# Side-chain swaps in a minibinder against an AhpD-family protein

The target was a bacterial alkylhydroperoxidase-like protein of the AhpD family, possibly a single domain of it.

Target sequence: MTRIKLSNYGNSAFEKLIGHNKNILDKWNELEVTLFTSSSLSTELLEQVRRTIAFENECEYCMVKGGKVDPYQTDEKINLAIAFAQIFSINHKDISNKHFELLKEEFTDKEISELCTFISFISSSQKLGRIYNLTEEYQQNKVTSMKELT

Starting minibinder, 81 residues: NLKEILARFKLMKKELEKAEKTFREKLKKVFSKGDPDKQKIKGGKSNFKAKAKMYVIVLQELSDFKYDVDEKIDEITKEAQ

Structure prediction before any mutation:
């Protein structure tokens, strides 16, 4: 049983909980699509970052269902993004100017902006799902869409 | 009051020590197979270095901040006497 009633708007429990205000749901979905599909960042990078945030903020069971972070990743740009996302997930207050100087070695300002926005959005989605006490089954459609993009 | 302020700084120190432990464990896992400066990878690139650089920055800045918190605790403790 969900903590509040599901609305009539949306395709999943997660969306139906947001969908008590249809305009908010519509803009949430538009932003999500934009962050996954219109980024200058590769789909491989975004997927590894998403999995990293899921691991740091969710149980290992949730990690198995969403796929695992690649422990043998050799791409320097992807590894910097993964480490940055790990620090953010543990405590975003530990990110400093020196971290941004390091990111600039592999990323443009546009890419850093996209990365930070993506990390923040994914983290907010997970917090919302946790506040509503949703299981991974209710978030199944988001994981499927991400796999289709890769 | 000074007692309340001191308690807040001691709590902050506790949170800094927790953060240090977390990032030291992450760094330790990155280097589980040896010294990253001596590890060689075909092509000269190393994923250990990227992760290590990010974690070392955190640990250095936490250590600096913890030193500042310790200085404040000492000051407030002397004022409370």
């Amino acid at each position: 049983m969900t903590r509040i009633k599901l609305s009539n708007y949306g395709n999943s429990a997660f969306e139906k909980l947001i969908g008590h205000n249809k305009n908010i749901l519509d803009k949430w979905n538009e932003l999500e699509v934009t962050l996954f599909t219109s980024s200058s960042l590769s789909t491989e990078l975004l997927e590894q970052v998403r999995r990293t945030i899921a691991f740091e903020n969710e149980c290992e069971y949730c990690m198995v269902k969403g796929g695992k972070v690649d422990p043998y990743q050799t791409d320097e740009k992807i590894n910097l993004a993964i480490a940055f996302a790990q620090i953010f997930s543990i405590n975003h207050k530990d990110i400093s100017n020196k971290h941004f100087e390091l990111l600039k070695e592999e990323f443009t300002d546009k890419e850093i902006s996209e990365l930070c926005t993506f990390i923040s959005f994914i983290s907010s989605s997970q917090k919302l799902g946790r506040i509503y006490n949703l299981t991974e089954e209710y978030q199944q459609n988001k994981v499927t869409s991400m796999k289709e993009l890769t | 009051n000074l007692k309340e302020i001191l308690a807040r700084f001691k709590l902050m120190k506790k949170e800094l020590e927790k953060a240090e432990k977390t990032f030291r464990e992450k760094l330790k896992k990155v280097f589980s197979k040896g010294d990253p400066d001596k590890q060689k990878i075909k092509g000269g690139k190393s994923n250990f270095k990227a992760k290590a650089k990010m974690y070392v920055i955190v640990l250095q800045e936490l250590s600096d901040f913890k030193y500042d918190v310790d200085e404040k605790i000492d000051e407030i403790t002397k004022e409370a006497q």

The site was mostly helical. Target residues Leu80, Ala83, Phe84, Ile87, Ile90, Leu102 and Leu103 offered nonpolar surface, bordered by polar residues and a loop around Asp70 to Thr74. All structures, and all gains, losses and neutral effects, were computational estimates rather than measurements. Each trial started from the best design so far, called the parent sequence.

1. F23V changed binder Phe23, in helix 1, which lay against target Ile87 and Ile90. In the model, the swap rendered the binder about as sticky as before, and the parent sequence was retained. The variant could not be placed reliably, so whether the smaller valine still reached those isoleucines was unknown.

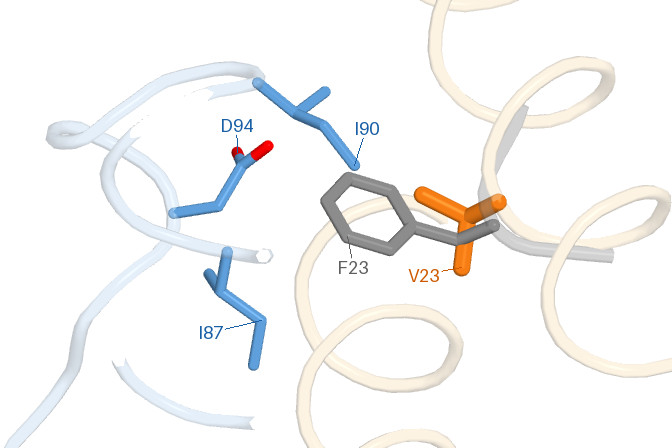
F23V in the parent's pose near target Ile87, Ile90 and Asp94, with the old side chain gray, the new one orange and target residues blue. These views use one predicted model apiece and draw its polar contacts as dashes; the text counts only contacts that most of the models share.

2. I57V/E61R changed two helix 2 residues: Ile57 rested on target Lys98 and His99, and Glu61 hydrogen-bonded to target Ser96. Introduced into the parent sequence, the pair produced a predicted loss in binding and was dropped. No dependable pose emerged. Either the trimmed nonpolar contact or the replacement of a hydrogen-bond acceptor with a donor could have been responsible.

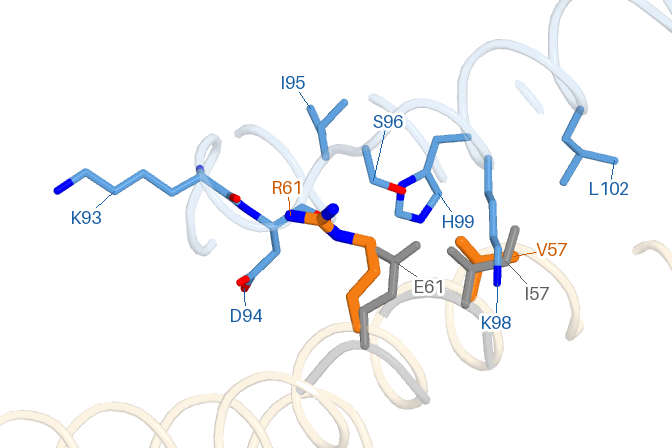
I57V/E61R in the parent's pose near target Ser96, Lys98 and His99.

3. S32K/N47Q replaced Ser32, which had no lasting target contact, and Asn47 in helix 2, which touched target Gln73 and Asn79 and hydrogen-bonded to the Gln73 backbone. The variant was predicted to be affinity-enhancing and became the parent sequence. Lys32 made no steady contact, Gln47 leaned on Asn79, and binder Ser46 gained packing and a backbone hydrogen bond at target Thr74. The longer amide may have reseated this end of the helix, but neither swap was tested alone.

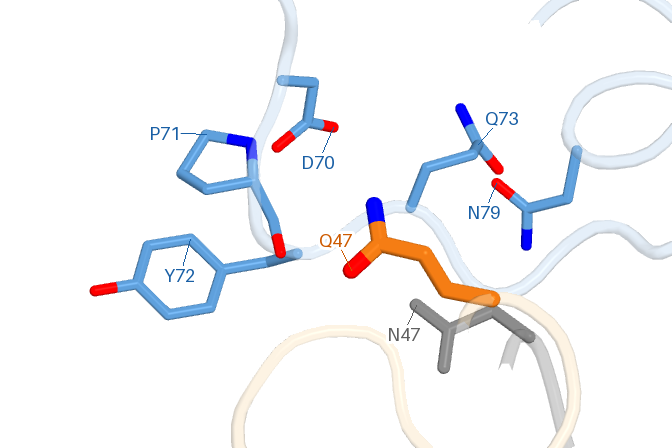
N47Q beside target Asp70 to Gln73 and Asn79.

4. K53N/I57T altered binder Lys53, which lay on target Leu102, and Ile57, next to target Lys98 and His99. The pair seemed to leave predicted affinity far lower and was discarded. Its placement was uncertain. Both swaps shortened side chains and removed hydrocarbon, plausibly uncovering this patch, though their effects could not be separated.

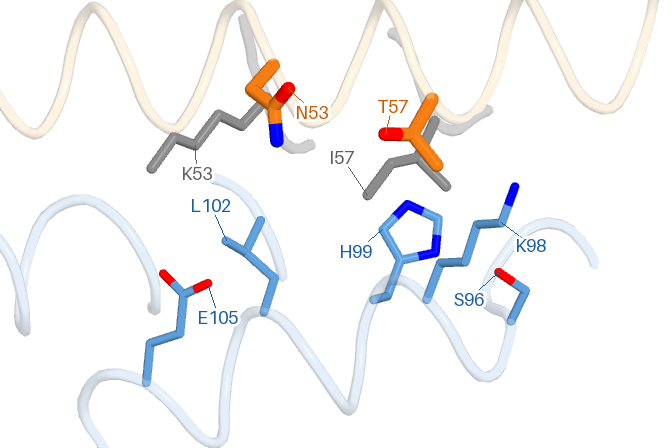
K53N/I57T in the parent's pose near target Lys98, His99 and Leu102.

5. Q47T replaced the binder glutamine resting on target Asn79. The swap seemed to hurt modelled binding and was not kept. No reliable pose was found. Short, branched threonine probably lacked the reach and hydrogen-bonding options of an amide, and it also suits helices less well than glutamine.

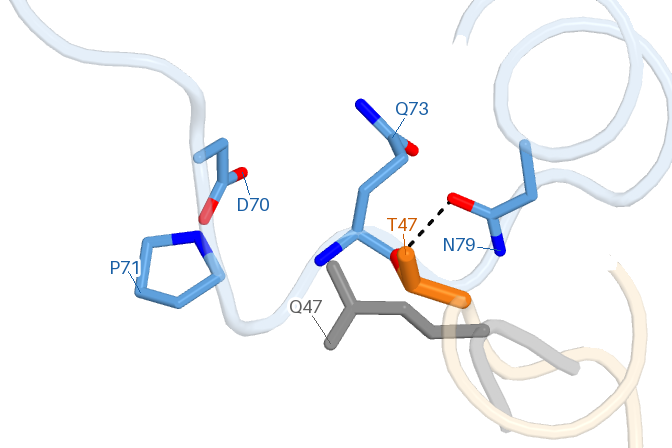
Q47T near target Asp70, Pro71, Gln73 and Asn79.

6. R24K exchanged a helix 1 arginine that had no persistent target contact. Once it was introduced, the design was predicted to be neither a tighter nor a weaker binder, so Arg24 stayed. Lysine preserved the charge and likewise made no steady contact. The bond from binder Ser46 to the target Thr74 backbone disappeared at no apparent cost.

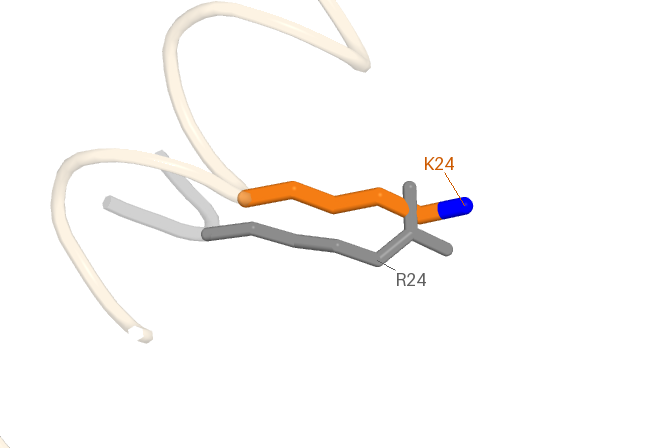
R24K, with no target residue close enough to be drawn.

7. E15Q removed the charge from binder Glu15, in helix 1, which had no stable contact with the target. It rendered the binder stickier in the prediction and was carried forward. Gln15 made no steady contact either. Elsewhere, binder Lys51 settled against target Ala83, and Ser46 lost its bond to target Thr74. These changes did not clearly explain the gain.

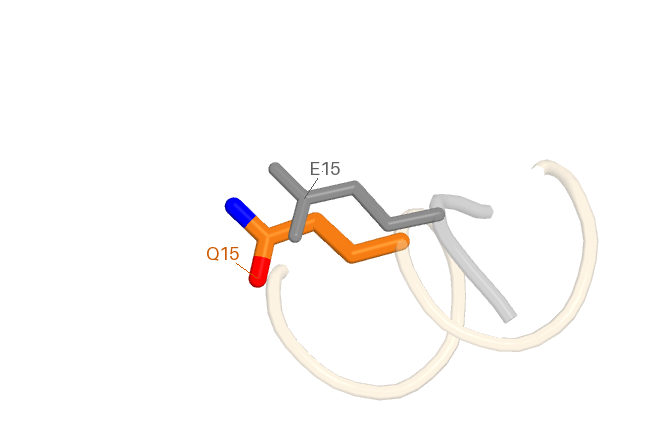
E15Q, with no target residue in drawing range.

8. Q47Y/M54R changed two helix 2 residues. In this parent, Gln47 hydrogen-bonded to target Asn79 and the Asp70 backbone. Met54 nestled among target Leu80, Ala83, Phe84, Ile87, His99, Leu102 and Leu103, with a backbone hydrogen bond to His99. Together the swaps produced a large computed loss in binding and were dropped. The complex could not be modelled with confidence. Burying arginine's charge in a greasy pocket was a likely cost, although the bulky tyrosine may also have contributed.

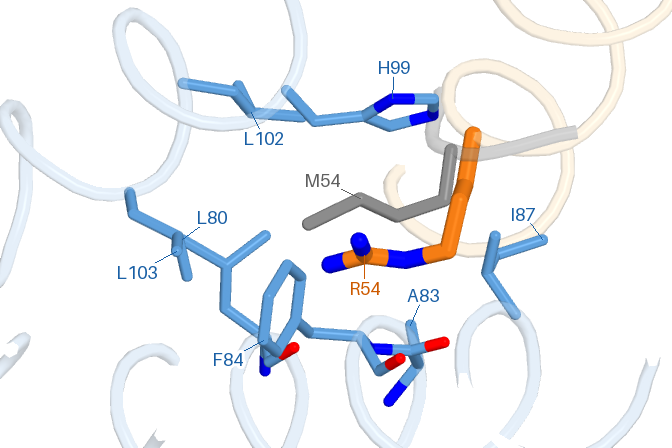
M54R in the parent's pose among target Leu80, Ala83, Phe84, Ile87, His99, Leu102 and Leu103.

9. M54F/I57L replaced the same pocket-filling methionine and Ile57, the neighbor of target Lys98 and His99. The variant was predicted to be strongly affinity-lowering and was set aside. It had no trustworthy pose. Both positions stayed nonpolar, which suggested that shape mattered: a rigid ring might not fit where flexible methionine did, or leucine might pack differently from isoleucine.

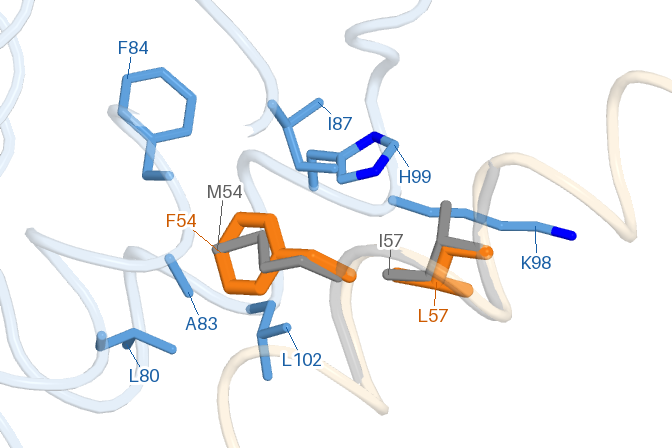
M54F/I57L near target Leu80, Phe84, Ile87, Lys98, His99 and Leu102.

10. Q47E/E61P altered Gln47, bonded to target Asn79 and the Asp70 backbone, and Glu61, bonded to target Ser96. The pair appeared to leave computed affinity much lower, and the parent sequence stood. No clear pose resulted. Glutamate cannot donate a hydrogen bond and would bring negative charge near Asp70, while proline would remove the Ser96 partner and could distort helix 2. Either might have sufficed.

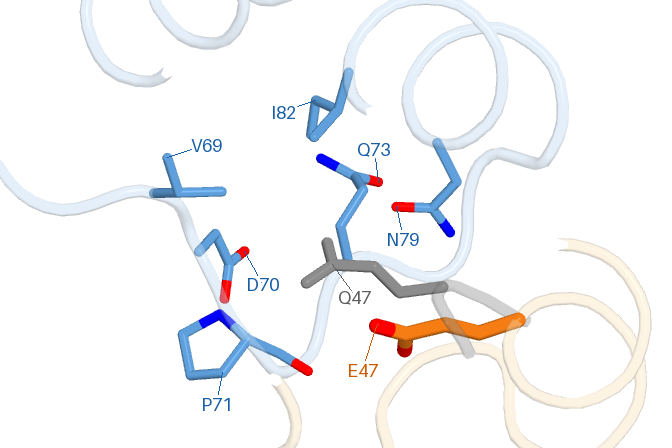
Q47E in the parent's pose near target Asp70, Pro71, Gln73 and Asn79.

11. K51S shortened binder Lys51, which lay against target Ala83. It seemed not to matter for predicted binding and was not adopted. Ser51 only grazed Ala83 and Gln86. Binder Gln47 traded its bond to target Asn79 for one to the Pro71 backbone, and binder Lys42 met target Thr74, adjustments that may have offset the lost packing.

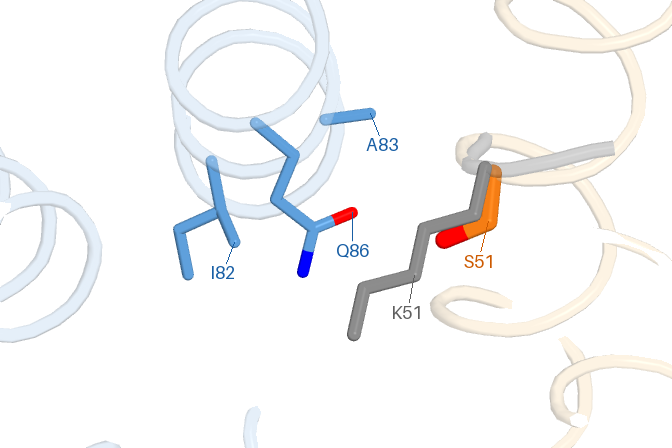
K51S beside target Ile82, Ala83 and Gln86.

12. K26F replaced Lys26 in helix 1, which formed a salt bridge with target Glu56 and touched target Ile90. With this swap, the design became a weaker binder by prediction, so lysine was retained. Phe26 still met Ile90 but could not pair with Glu56, and binder Phe23 lost contact with target Ile87, Ile90 and Asp94. The ring apparently did not compensate for the missing charge pair.

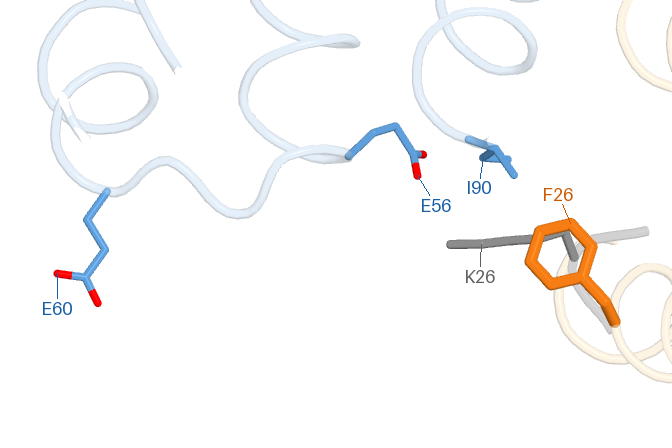
K26F near target Glu56, Glu60 and Ile90.

13. K53Y/L62F put aromatic rings in place of binder Lys53, on target Leu102, and Leu62, which only brushed target Asp94. The pair rendered the binder far less sticky in the model and was discarded. Its position on the target was unresolved. Crowding by either ring was possible but unconfirmed.

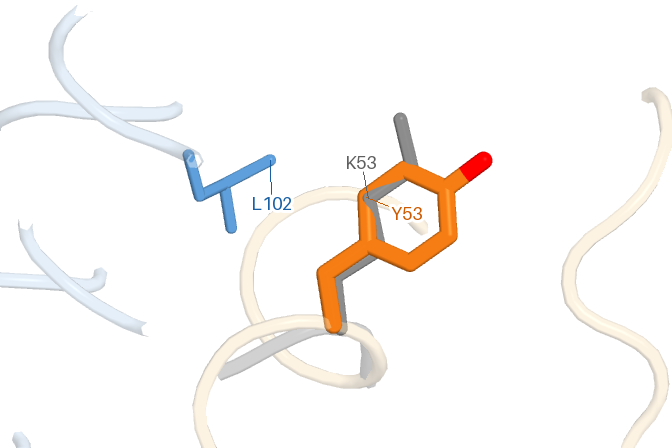
K53Y beside target Leu102.

14. G44I added a side chain at Gly44 in helix 2, which scarcely reached target Pro71 and Tyr72. It produced a large predicted gain in binding and became the parent sequence. Ile44 packed against Tyr72, probably supplying nonpolar contact that glycine could not. Helix 1 also engaged differently: Arg8 formed a salt bridge with target Asp94, Leu11 met Ile90 and Met12 met Ile87, while Phe23 gave up its contacts. The gain may therefore have extended beyond the new side chain.

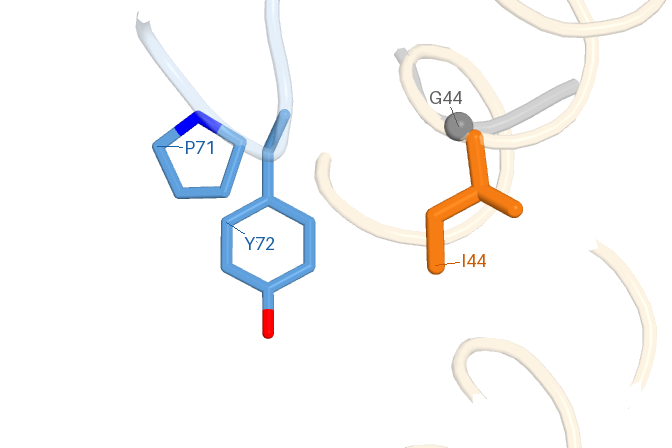
G44I beside target Pro71 and Tyr72.

15. Q39M replaced binder Gln39, in helix 2, which lightly touched target Tyr72 and Thr74. The variant was computed to be sharply affinity-lowering and was dropped. Met39 found no steady contact, the pose shifted, and the new contacts of binder Arg8, Leu11 and Met12 vanished. The polar glutamine may have helped maintain the arrangement, though its slight contacts did not explain so large an effect.

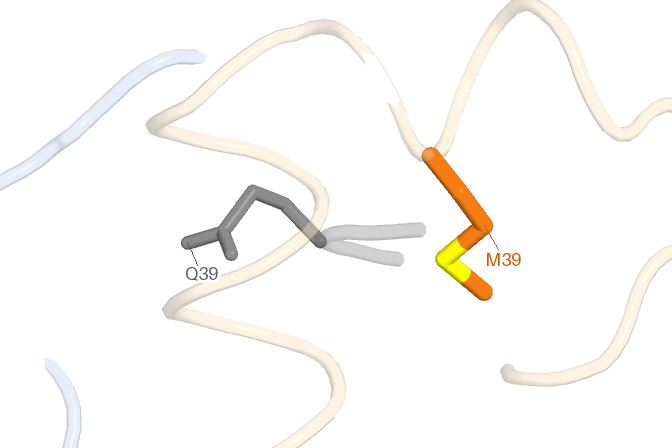
Q39M with the old binder laid onto the new pose and no target residue near enough to draw.

16. Q39Y changed the same glutamine at the edge of target Tyr72 and Thr74. It too seemed to leave predicted affinity far lower, and Gln39 stayed. No pose could be assigned with confidence. Since both a flexible and an aromatic replacement fared poorly, this position may have preferred a small polar amide to more hydrophobic groups.

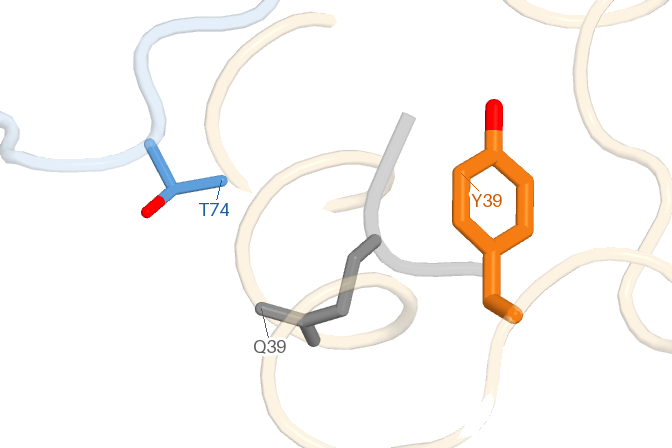
Q39Y in the parent's pose near target Thr74.

17. Q15E restored the original glutamate at binder position 15, where glutamine now rested on target Ile90. It seemed to make little difference to modelled binding, so Gln15 was kept. Glu15 still lay on Ile90, although binder Lys51 and Tyr55 lost their contacts with target Gln86. The earlier benefit of glutamine apparently depended on the surrounding sequence or pose.

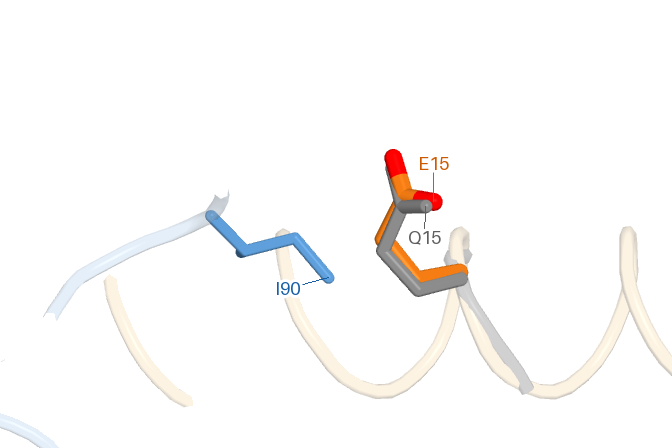
Q15E beside target Ile90.

The best design overall came from trial 14 and carried E15Q/S32K/N47Q/G44I. It was predicted to bind far better than the starting design, with a confidently modelled interface.

Final sequence: NLKEILARFKLMKKQLEKAEKTFREKLKKVFKKGDPDKQKIKGIKSQFKAKAKMYVIVLQELSDFKYDVDEKIDEITKEAQ

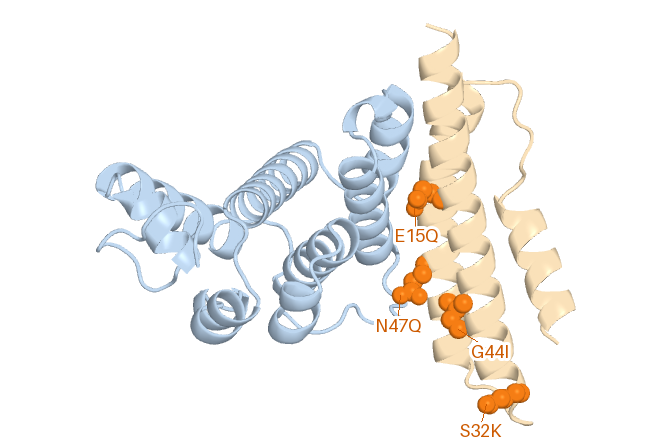
The final complex, with the target pale blue, the binder pale orange and side chains that differ from the start as orange spheres.

The predictions favored a binder whose helix 2 seated a flexible, nonpolar Met54 in the target pocket around Leu80, Phe84, Ile87 and Leu103. Binder Lys53 and Ile57 covered the rim at target Leu102, Lys98 and His99, and Glu61 accepted a hydrogen bond from target Ser96. These positions were changed only in pairs, so their individual importance remained inferred. At the target loop, the models favored a nonpolar Ile44 against Tyr72, an amide at binder position 47 near Asp70 and Asn79, and glutamine at binder position 39.

In the final model, helix 1 laid Leu11, Met12 and Gln15 over the target's Ile87 and Ile90 patch, with salt bridges from binder Glu4 to target Lys93 and binder Arg8 to target Asp94. Binder positions 15, 23, 24 and 51 each tolerated a swap. The predictions argued against methionine or tyrosine at 39, threonine at 47 and phenylalanine at 26. Less specifically, they disfavored combinations that put charge or a ring at 54, shortened or bulked up the rim residues, or removed Glu61.